Q: The target is the Myb/SANT-like domain-containing protein from Pleurotus eryngii: MKGKKAIWMTANDKALLDCLLAQQAAGNQGDNGWKTLVWIVVEGSLKGSEERSKGSHKTATSCRDRFKSLKESFLVVQVLRSLSGFGWDDQQHLVTATDNVWDKYIDKHPSAKKWRKKCNW

The starting nanobody, numbered sequentially along its chain: EVQLVESGGGLVQPGGSLRLSCVGSGRFSFGFSMGWYRQAPGQEPEFLARISIFFGNKYADSVKGRFTISRDLAKSTVYLQMDYLKPEDTAVYYCNAGLFPGGRSAWGQGTQVTVSS

Predicted complex (target, then binder):
Amino acid sequence: MKGKKAIWMTANDKALLDCLLAQQAAGNQGDNGWKTLVWIVVEGSLKGSEERSKGSHKTATSCRDRFKSLKESFLVVQVLRSLSGFGWDDQQHLVTATDNVWDKYIDKHPSAKKWRKKCNW
Amino acid sequence: EVQLVESGGGLVQPGGSLRLSCVGSGRFSFGFSMGWYRQAPGQEPEFLARISIFFGNKYADSVKGRFTISRDLAKSTVYLQMDYLKPEDTAVYYCNAGLFPGGRSAWGQGTQVTVSS
Repeated sequence: MKGKKAIWMTANDKALLDCLLAQQAAGNQGDNGWKTLVWIVVEGSLKGSEERSKGSHKTATSCRDRFKSLKESFLVVQVLRSLSGFGWDDQQHLVTATDNVWDKYIDKHPSAKKWRKKCNW
Repeated sequence: EVQLVESGGGLVQPGGSLRLSCVGSGRFSFGFSMGWYRQAPGQEPEFLARISIFFGNKYADSVKGRFTISRDLAKSTVYLQMDYLKPEDTAVYYCNAGLFPGGRSAWGQGTQVTVSS
């Protein structure tokens, strides 16, 4: 169907990253990013995952785009966890802080709002 | 918690090679920032190499072309292959995990590398 997007469950993200770790260990990640064929391998590892997740098939392009999104999350989480007043919840995989700390930070960094209750990886 | 143990250090002649190992244990995390540093007596710690699925492999200029970082997922191990060793490479070598999902920075105890004729 036109307009239908791939839907990524936590298990799908883990499978994506596990496959990429194996590809990195195999030497398929260089200075300029991943070798082109890596995304075909990742697509294969996610084949059929939409049966549970729903949404469209996780194509090589969808896998690459999801990886970029996960990388953005890692960068933001890395910054937040380095700041005074922020912590990490090991069970929920989310950045923690009091409402006051979040409100002050978001006032200066509006884009951070989406991370306030976002479960990551 | 993640615990890191380095091994593979020792005495080697100039021009020789060593492979250092960093074995991780405890709660598993993605391999976002695993790295190697070294420190000689009276000097500041020096970054050597880092492996990350998000940012790839990075090397300090001082070791580029001579040192190679890699990993073996089955053994929960990160390696530093060191070739063409020089007396200036003499130091204690440490592995480090940067940020983990579910954890904080972790360092190993270090392994001594001595390059001497």

All structures and binding effects here are predicted, not measured.

The binder's I53 rests against target L17, L21 and W34, while its G102 grazes target R81. What's the verdict on I53G with G102L?

A: Very unfavourable, with much weaker predicted binding. No reliable pose emerges. Stripping away the isoleucine probably costs hydrophobic packing, though G102L may contribute.

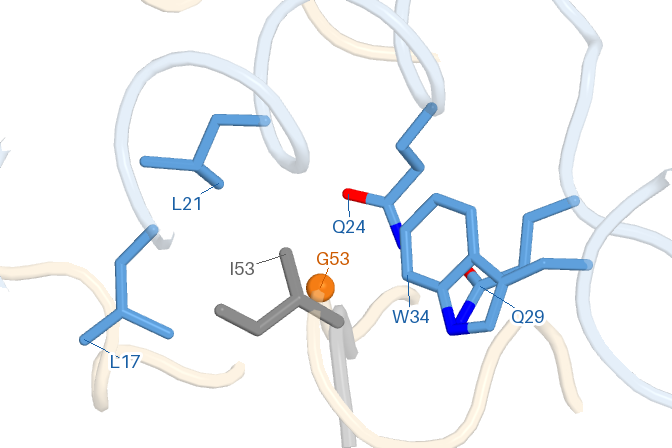
I53G overlaid on the earlier pose near target L17, L21 and W34, with the old side chain gray, the new residue orange and target residues blue. Only one of the repeated predictions is pictured each time, with dashes for its possible hydrogen bonds; the text follows the consensus of the predictions, so the two can differ.

Q: The next design combines I53S, G102D and F54Y, whose phenylalanine contacts target F67, L70, K71 and F74. Is it stronger or weaker than the incumbent?

A: Far weaker, the prediction says, again without a dependable pose. Serine seems poorly suited to a hydrophobic patch, but no edit is isolated.

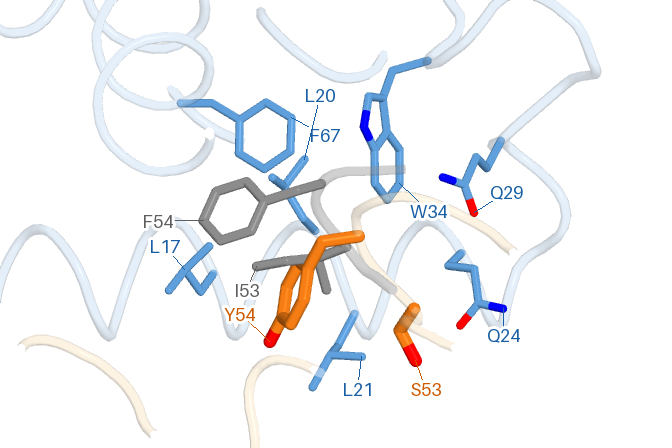
F54Y and I53S near target L17, L21, W34 and F67.

Q: Binder L99 has no lasting contact, and G102 only brushes target R81. Is L99Y with G102D an upgrade?

A: Yes, a predicted upgrade, and both edits carry forward. Y99 grazes target F74, while D102 meets W88 and forms a backbone hydrogen bond with R81. The pose shifts, bringing binder F32 onto L17 and L21, and I53 onto Q24. This broader packing may explain the gain.

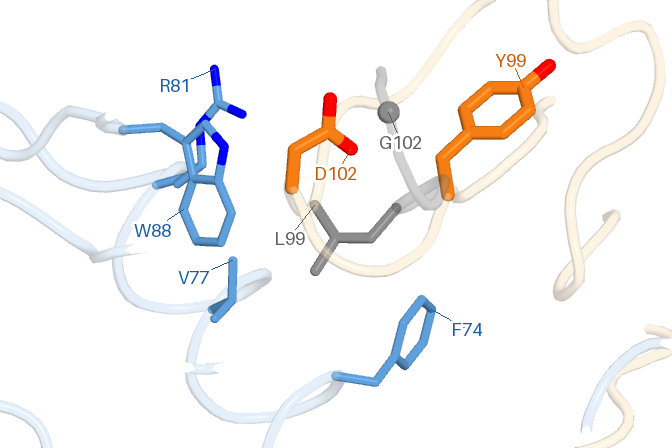
G102D and L99Y near target F74, R81 and W88, with the old binder overlaid on the new pose.

Q: Binder F32 and I53 now share target L17 and L21, and G56 skims Q29. Do F32V, I53S and G56T bring about stronger binding?

A: No, predicted binding weakens sharply, and the pose is uncertain. Shrinking two hydrophobic side chains together probably removes too much packing.

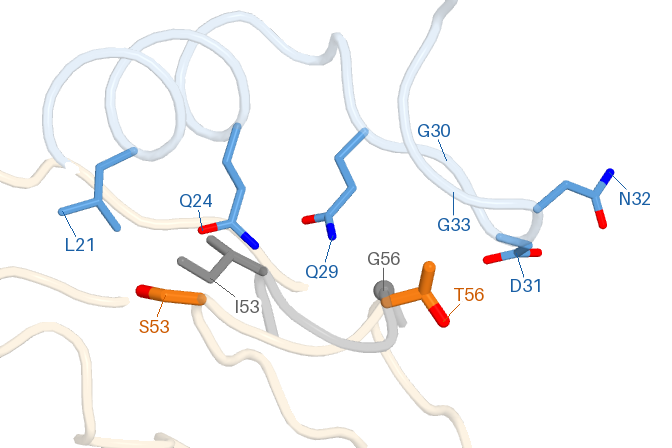
I53S and G56T near target L21, Q24, Q29 and D31.

Q: Binder I51 touches target Q24, P101 lies against W88 and W121, and R104 sits near the similarly charged R81. What's the verdict on I51P, P101S and R104Y?

A: Strongly unfavourable in the model. The pose moves, P51 and Y104 make no steady contact, and S101 only skims target R81, S82 and F86. Lost packing seems to outweigh any relief of charge repulsion.

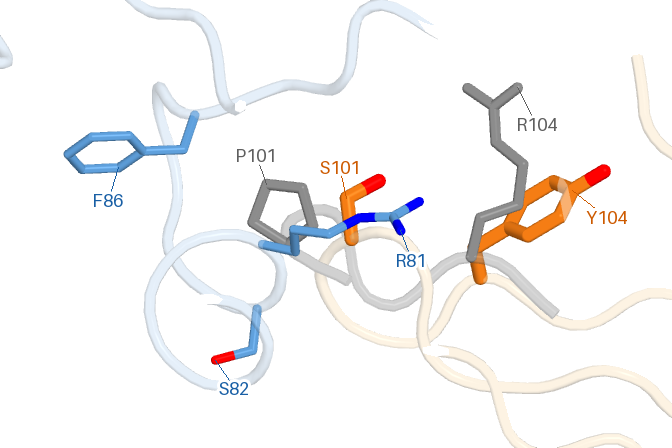
P101S and R104Y near target R81, S82 and F86, with the old binder overlaid on the new pose.

Q: Binder I53, F54 and F100 all touch target L17, and both rings also reach L70 and F74. Is the I53V, F54L, F100L design stronger or weaker?

A: Much weaker, as modelled. In a shifted pose all three lose L17; L54 keeps only F67 and F74, and L100 hardly touches the target. Hydrophobicity apparently needs enough bulk behind it.

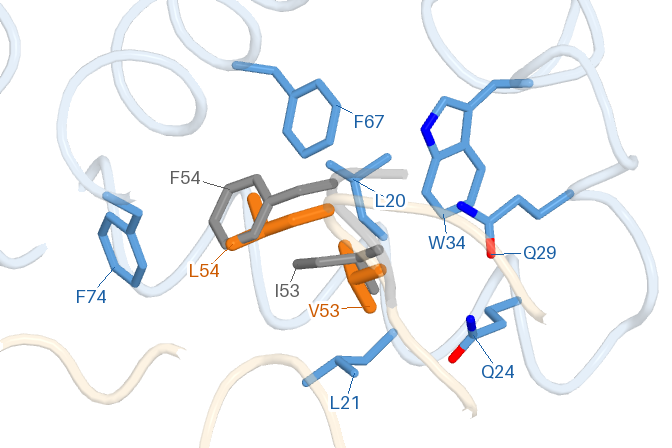
I53V and F54L near target L21, W34, F67 and F74.

Q: Binder F54 nestles among target L17, F67, L70, K71 and F74. Is F54Y alone an upgrade?

A: No, a predicted downgrade. Tyrosine gains a hydrogen bond to target W121's backbone but loses L17, and binder I53, F100 and P101 shed contacts too. Accommodating the hydroxyl may disturb the surrounding fit.

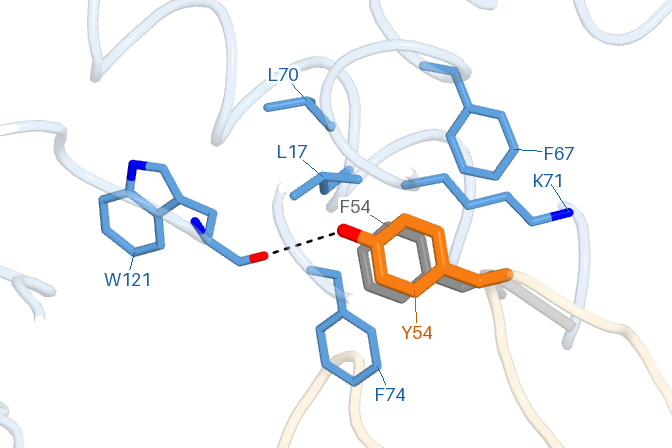
F54Y among target L17, F67, L70, K71, F74 and W121.

Q: Binder G56 grazes target Q29, and F100 covers L17, L70, F74 and W121. Do G56N and F100N strengthen binding?

A: No, computed binding weakens. N56 hydrogen-bonds to target D31's backbone, but N100 merely brushes W121, and the shifted pose separates binder D102 from R81 and W88. The new polar contact probably cannot repay the lost aromatic packing.

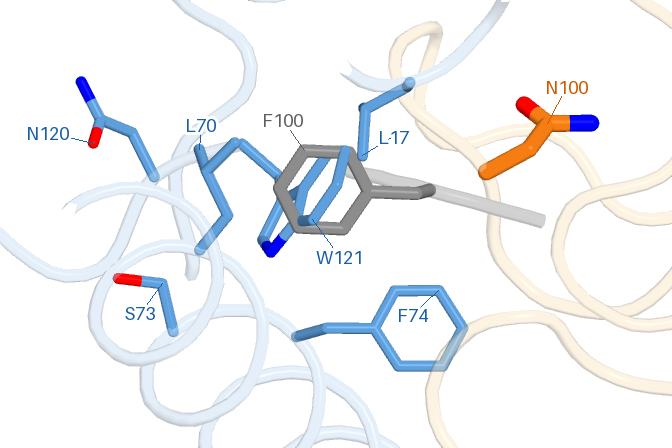
F100N near target L17, L70, F74 and W121.

Q: Binder I51 and I53 both touch target Q24, while I53 and F100 share L17. What's the verdict on I51V, I53V and F100I?

A: Unfavourable, with weaker predicted binding. V51 loses contact, V53 gives up L17 and Q24, and I100 retains only F74. These smaller side chains seem to lack reach.

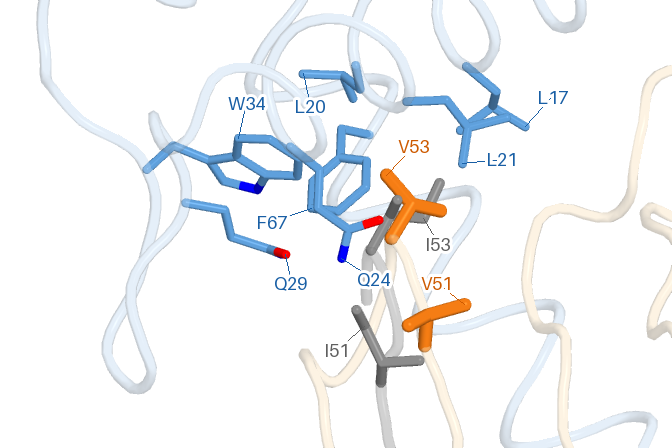
I53V and I51V near target L17, L21, Q24 and W34.

Q: Binder F32 leans on target L17 and L21. Is F32Y stronger or weaker than the incumbent?

A: Stronger in the prediction, so it becomes the incumbent. Tyrosine keeps both leucines and hydrogen-bonds to target D18, although binder F54 loses L70. The hydroxyl likely helps because it finds an acidic partner without displacing the ring.

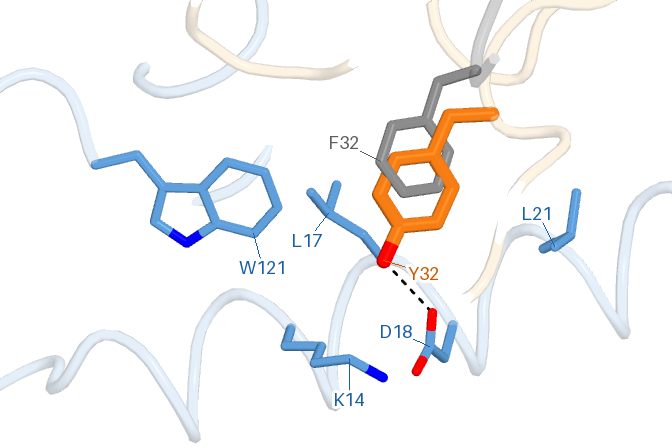
F32Y beside target L17, D18 and L21.

Q: Binder S29 has no stable contact, whereas I53 and F54 fill the hydrophobic surface around target W34 and F67. Is S29E with I53Q and F54Q an upgrade?

A: No, a large predicted downgrade. The binder sits differently, with Q53 grazing target R81, D90 and H93, Q54 on W121, and E29 unengaged. Glutamines probably cannot anchor the original site.

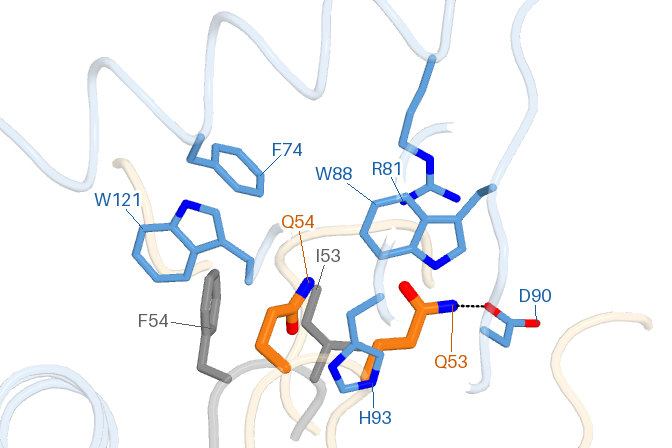
I53Q and F54Q near target R81, D90, H93 and W121, with the old binder overlaid on the new pose.

Q: Binder F28 touches target W121, I51 touches Q24, and F100 spans L17, L70 and F74. Do F28M, I51Q and F100W bring about stronger binding?

A: Yes, stronger binding is predicted, and all three are kept. M28 disengages, Q51 retains Q24, and W100 trades L70 for D13 and K14. Binder P101 gains target W88, while S52 and R71 lose hydrogen bonds. Tryptophan's wider ring plausibly helps, but its contribution is not isolated.

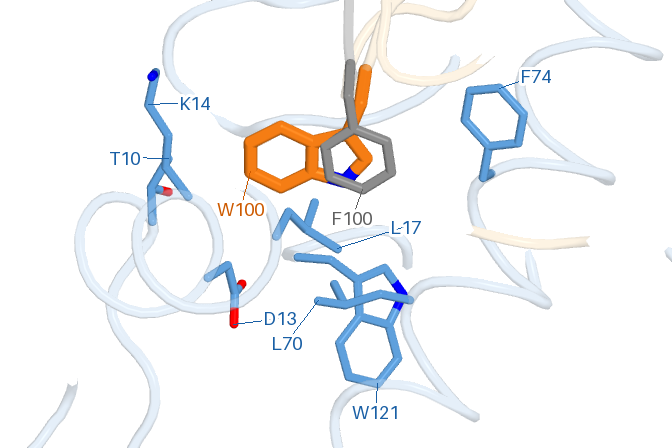
F100W near target D13, K14, L17 and F74.

Q: Binder F54 and W100 both press on target L17 and F74, and Y99 grazes F74. What's the verdict on F54L, Y99H and W100F?

A: Very unfavourable for predicted binding. L54 loses L17 and L70, H99 disengages, and F100 keeps only F74. The pose shifts, pulling binder Y32 off L17 and D18, which suggests these aromatics support one another's placement.

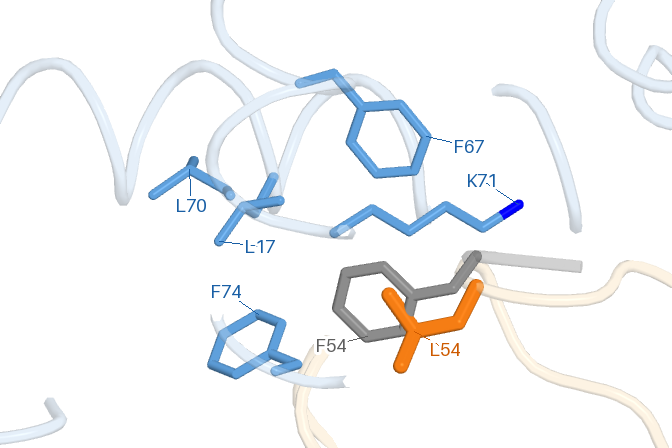
F54L near target L17, F67, L70, K71 and F74.

Q: Binder N57 skims target Q24 and D31, and W100 covers D13, K14, L17 and F74. Is N57L with W100Q stronger or weaker?

A: Weaker, as computed. L57 settles on Q24, but Q100 just brushes Q78, and binder Y32 loses L17 and D18 as the pose moves. The missing ring is the likelier cause.

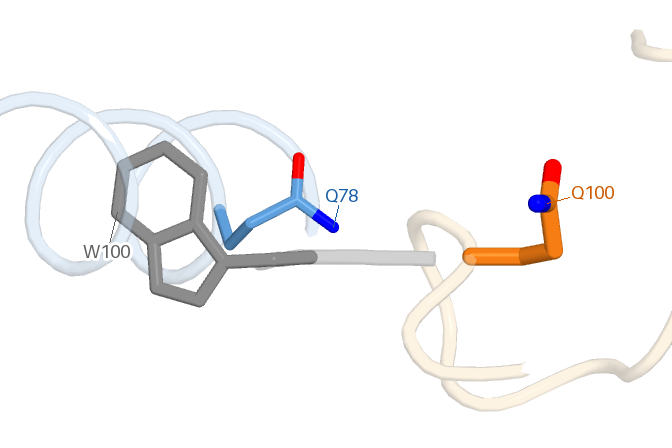
W100Q near target Q78, with the old binder overlaid on the new pose.

Q: Given binder N57's faint contact with target Q24 and D31, is N57T an upgrade?

A: No, more of a predicted sidegrade, so the incumbent stays. Threonine makes no steady contact, and there was apparently little to lose.

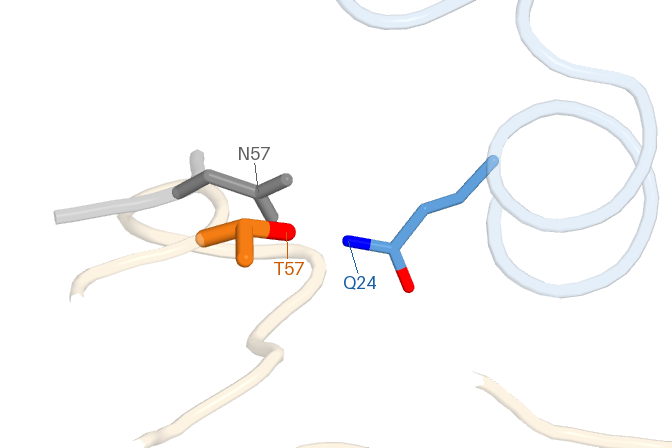
N57T near target Q24.

Q: Binder D102 has a backbone hydrogen bond with target R81 and touches W88, close to the similarly charged D90. Does D102W strengthen binding?

A: No, modelled binding falls steeply. Tryptophan lies against R81, but the hydrogen bond and W88 contact vanish, and binder Y32 leaves L17 and D18. Its bulk may force the accompanying change in pose.

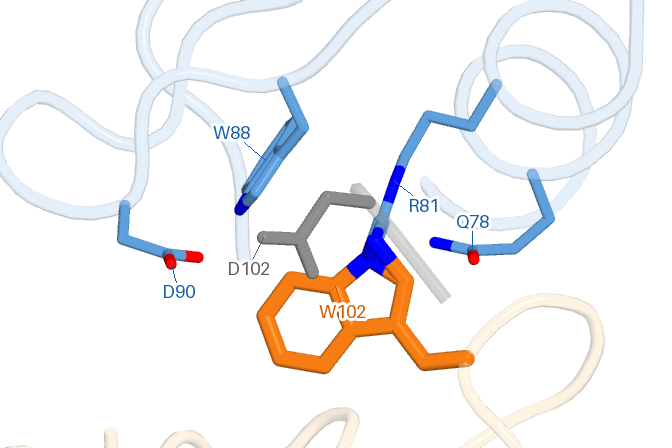
D102W near target R81, W88 and D90, with the old binder overlaid on the new pose.

Q: Binder I53 contacts target L17, L20, L21, Q24 and W34. What's the verdict on I53T?

A: Strongly unfavourable in the prediction. Threonine hydrogen-bonds to Q24 but loses both L17 and L21 as the pose shifts. As with the other replacements here, a smaller or more polar residue seems unable to match isoleucine's fit.

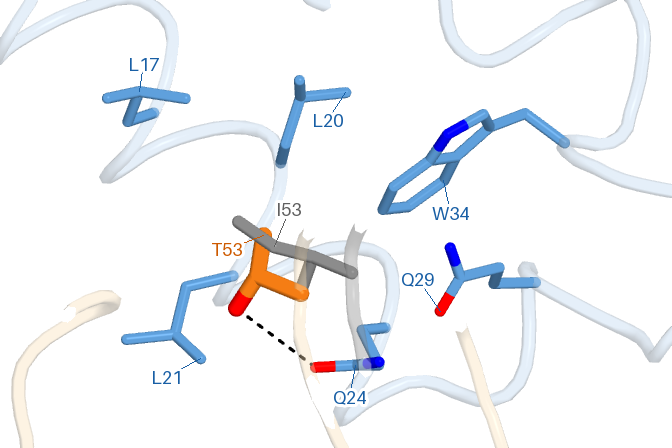
I53T among target L17, L20, L21, Q24 and W34.

Q: Binder S52 makes a backbone hydrogen bond with target Q24. Is S52G stronger or weaker than the incumbent?

A: Far weaker by prediction. The bond survives, but binder I53 loses target L17, and W100 loses D13 and K14. The local contacts don't explain so large a drop; glycine may loosen the loop.

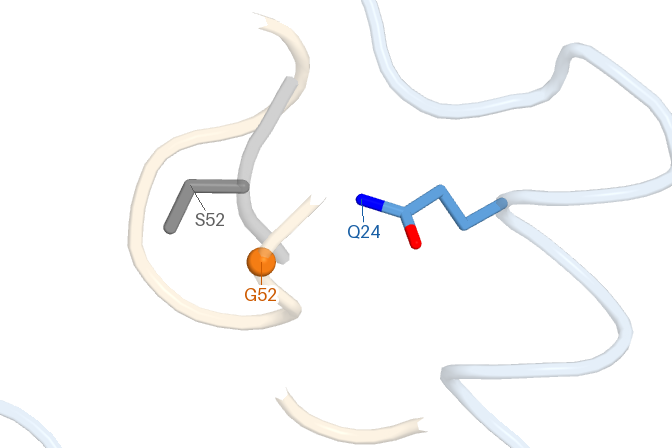
S52G beside target Q24.

Q: Which design is best overall?

A: The one carrying F28M, F32Y, I51Q, L99Y, F100W and G102D. It is predicted to bind far better than the start, with a confidently modelled interface: EVQLVESGGGLVQPGGSLRLSCVGSGRMSFGYSMGWYRQAPGQEPEFLARQSIFFGNKYADSVKGRFTISRDLAKSTVYLQMDYLKPEDTAVYYCNAGYWPDGRSAWGQGTQVTVSS

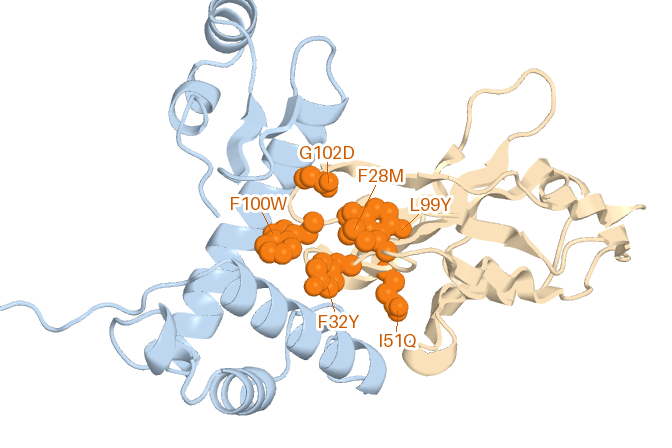
The final complex, with the target pale blue, the binder pale orange and side chains that differ from the start as orange spheres.

Q: What does this target want from a binder?

A: The predictions favour large hydrophobic side chains converging on target L17. In the binder's CDR2, that means isoleucine at 53, reaching L20, L21 and W34, and phenylalanine at 54, against F67, L70, K71 and F74. Binder F55 adds contact with L75, though it is never varied. In CDR1, tyrosine at 32 combines leucine packing with a hydrogen bond to target D18.

In CDR3, they favour a broad aromatic at 100, with binder P101 and D102 against target W88, although these preferences rest largely on combined edits. Serine at 52 appears to support its loop, while 57 tolerates threonine.

They disfavour smaller or polar residues at binder 53, 54 and 100, tyrosine at 54, glycine at 52 and tryptophan at 102. An added hydrogen bond seems to pay only when the hydrophobic packing around it largely survives.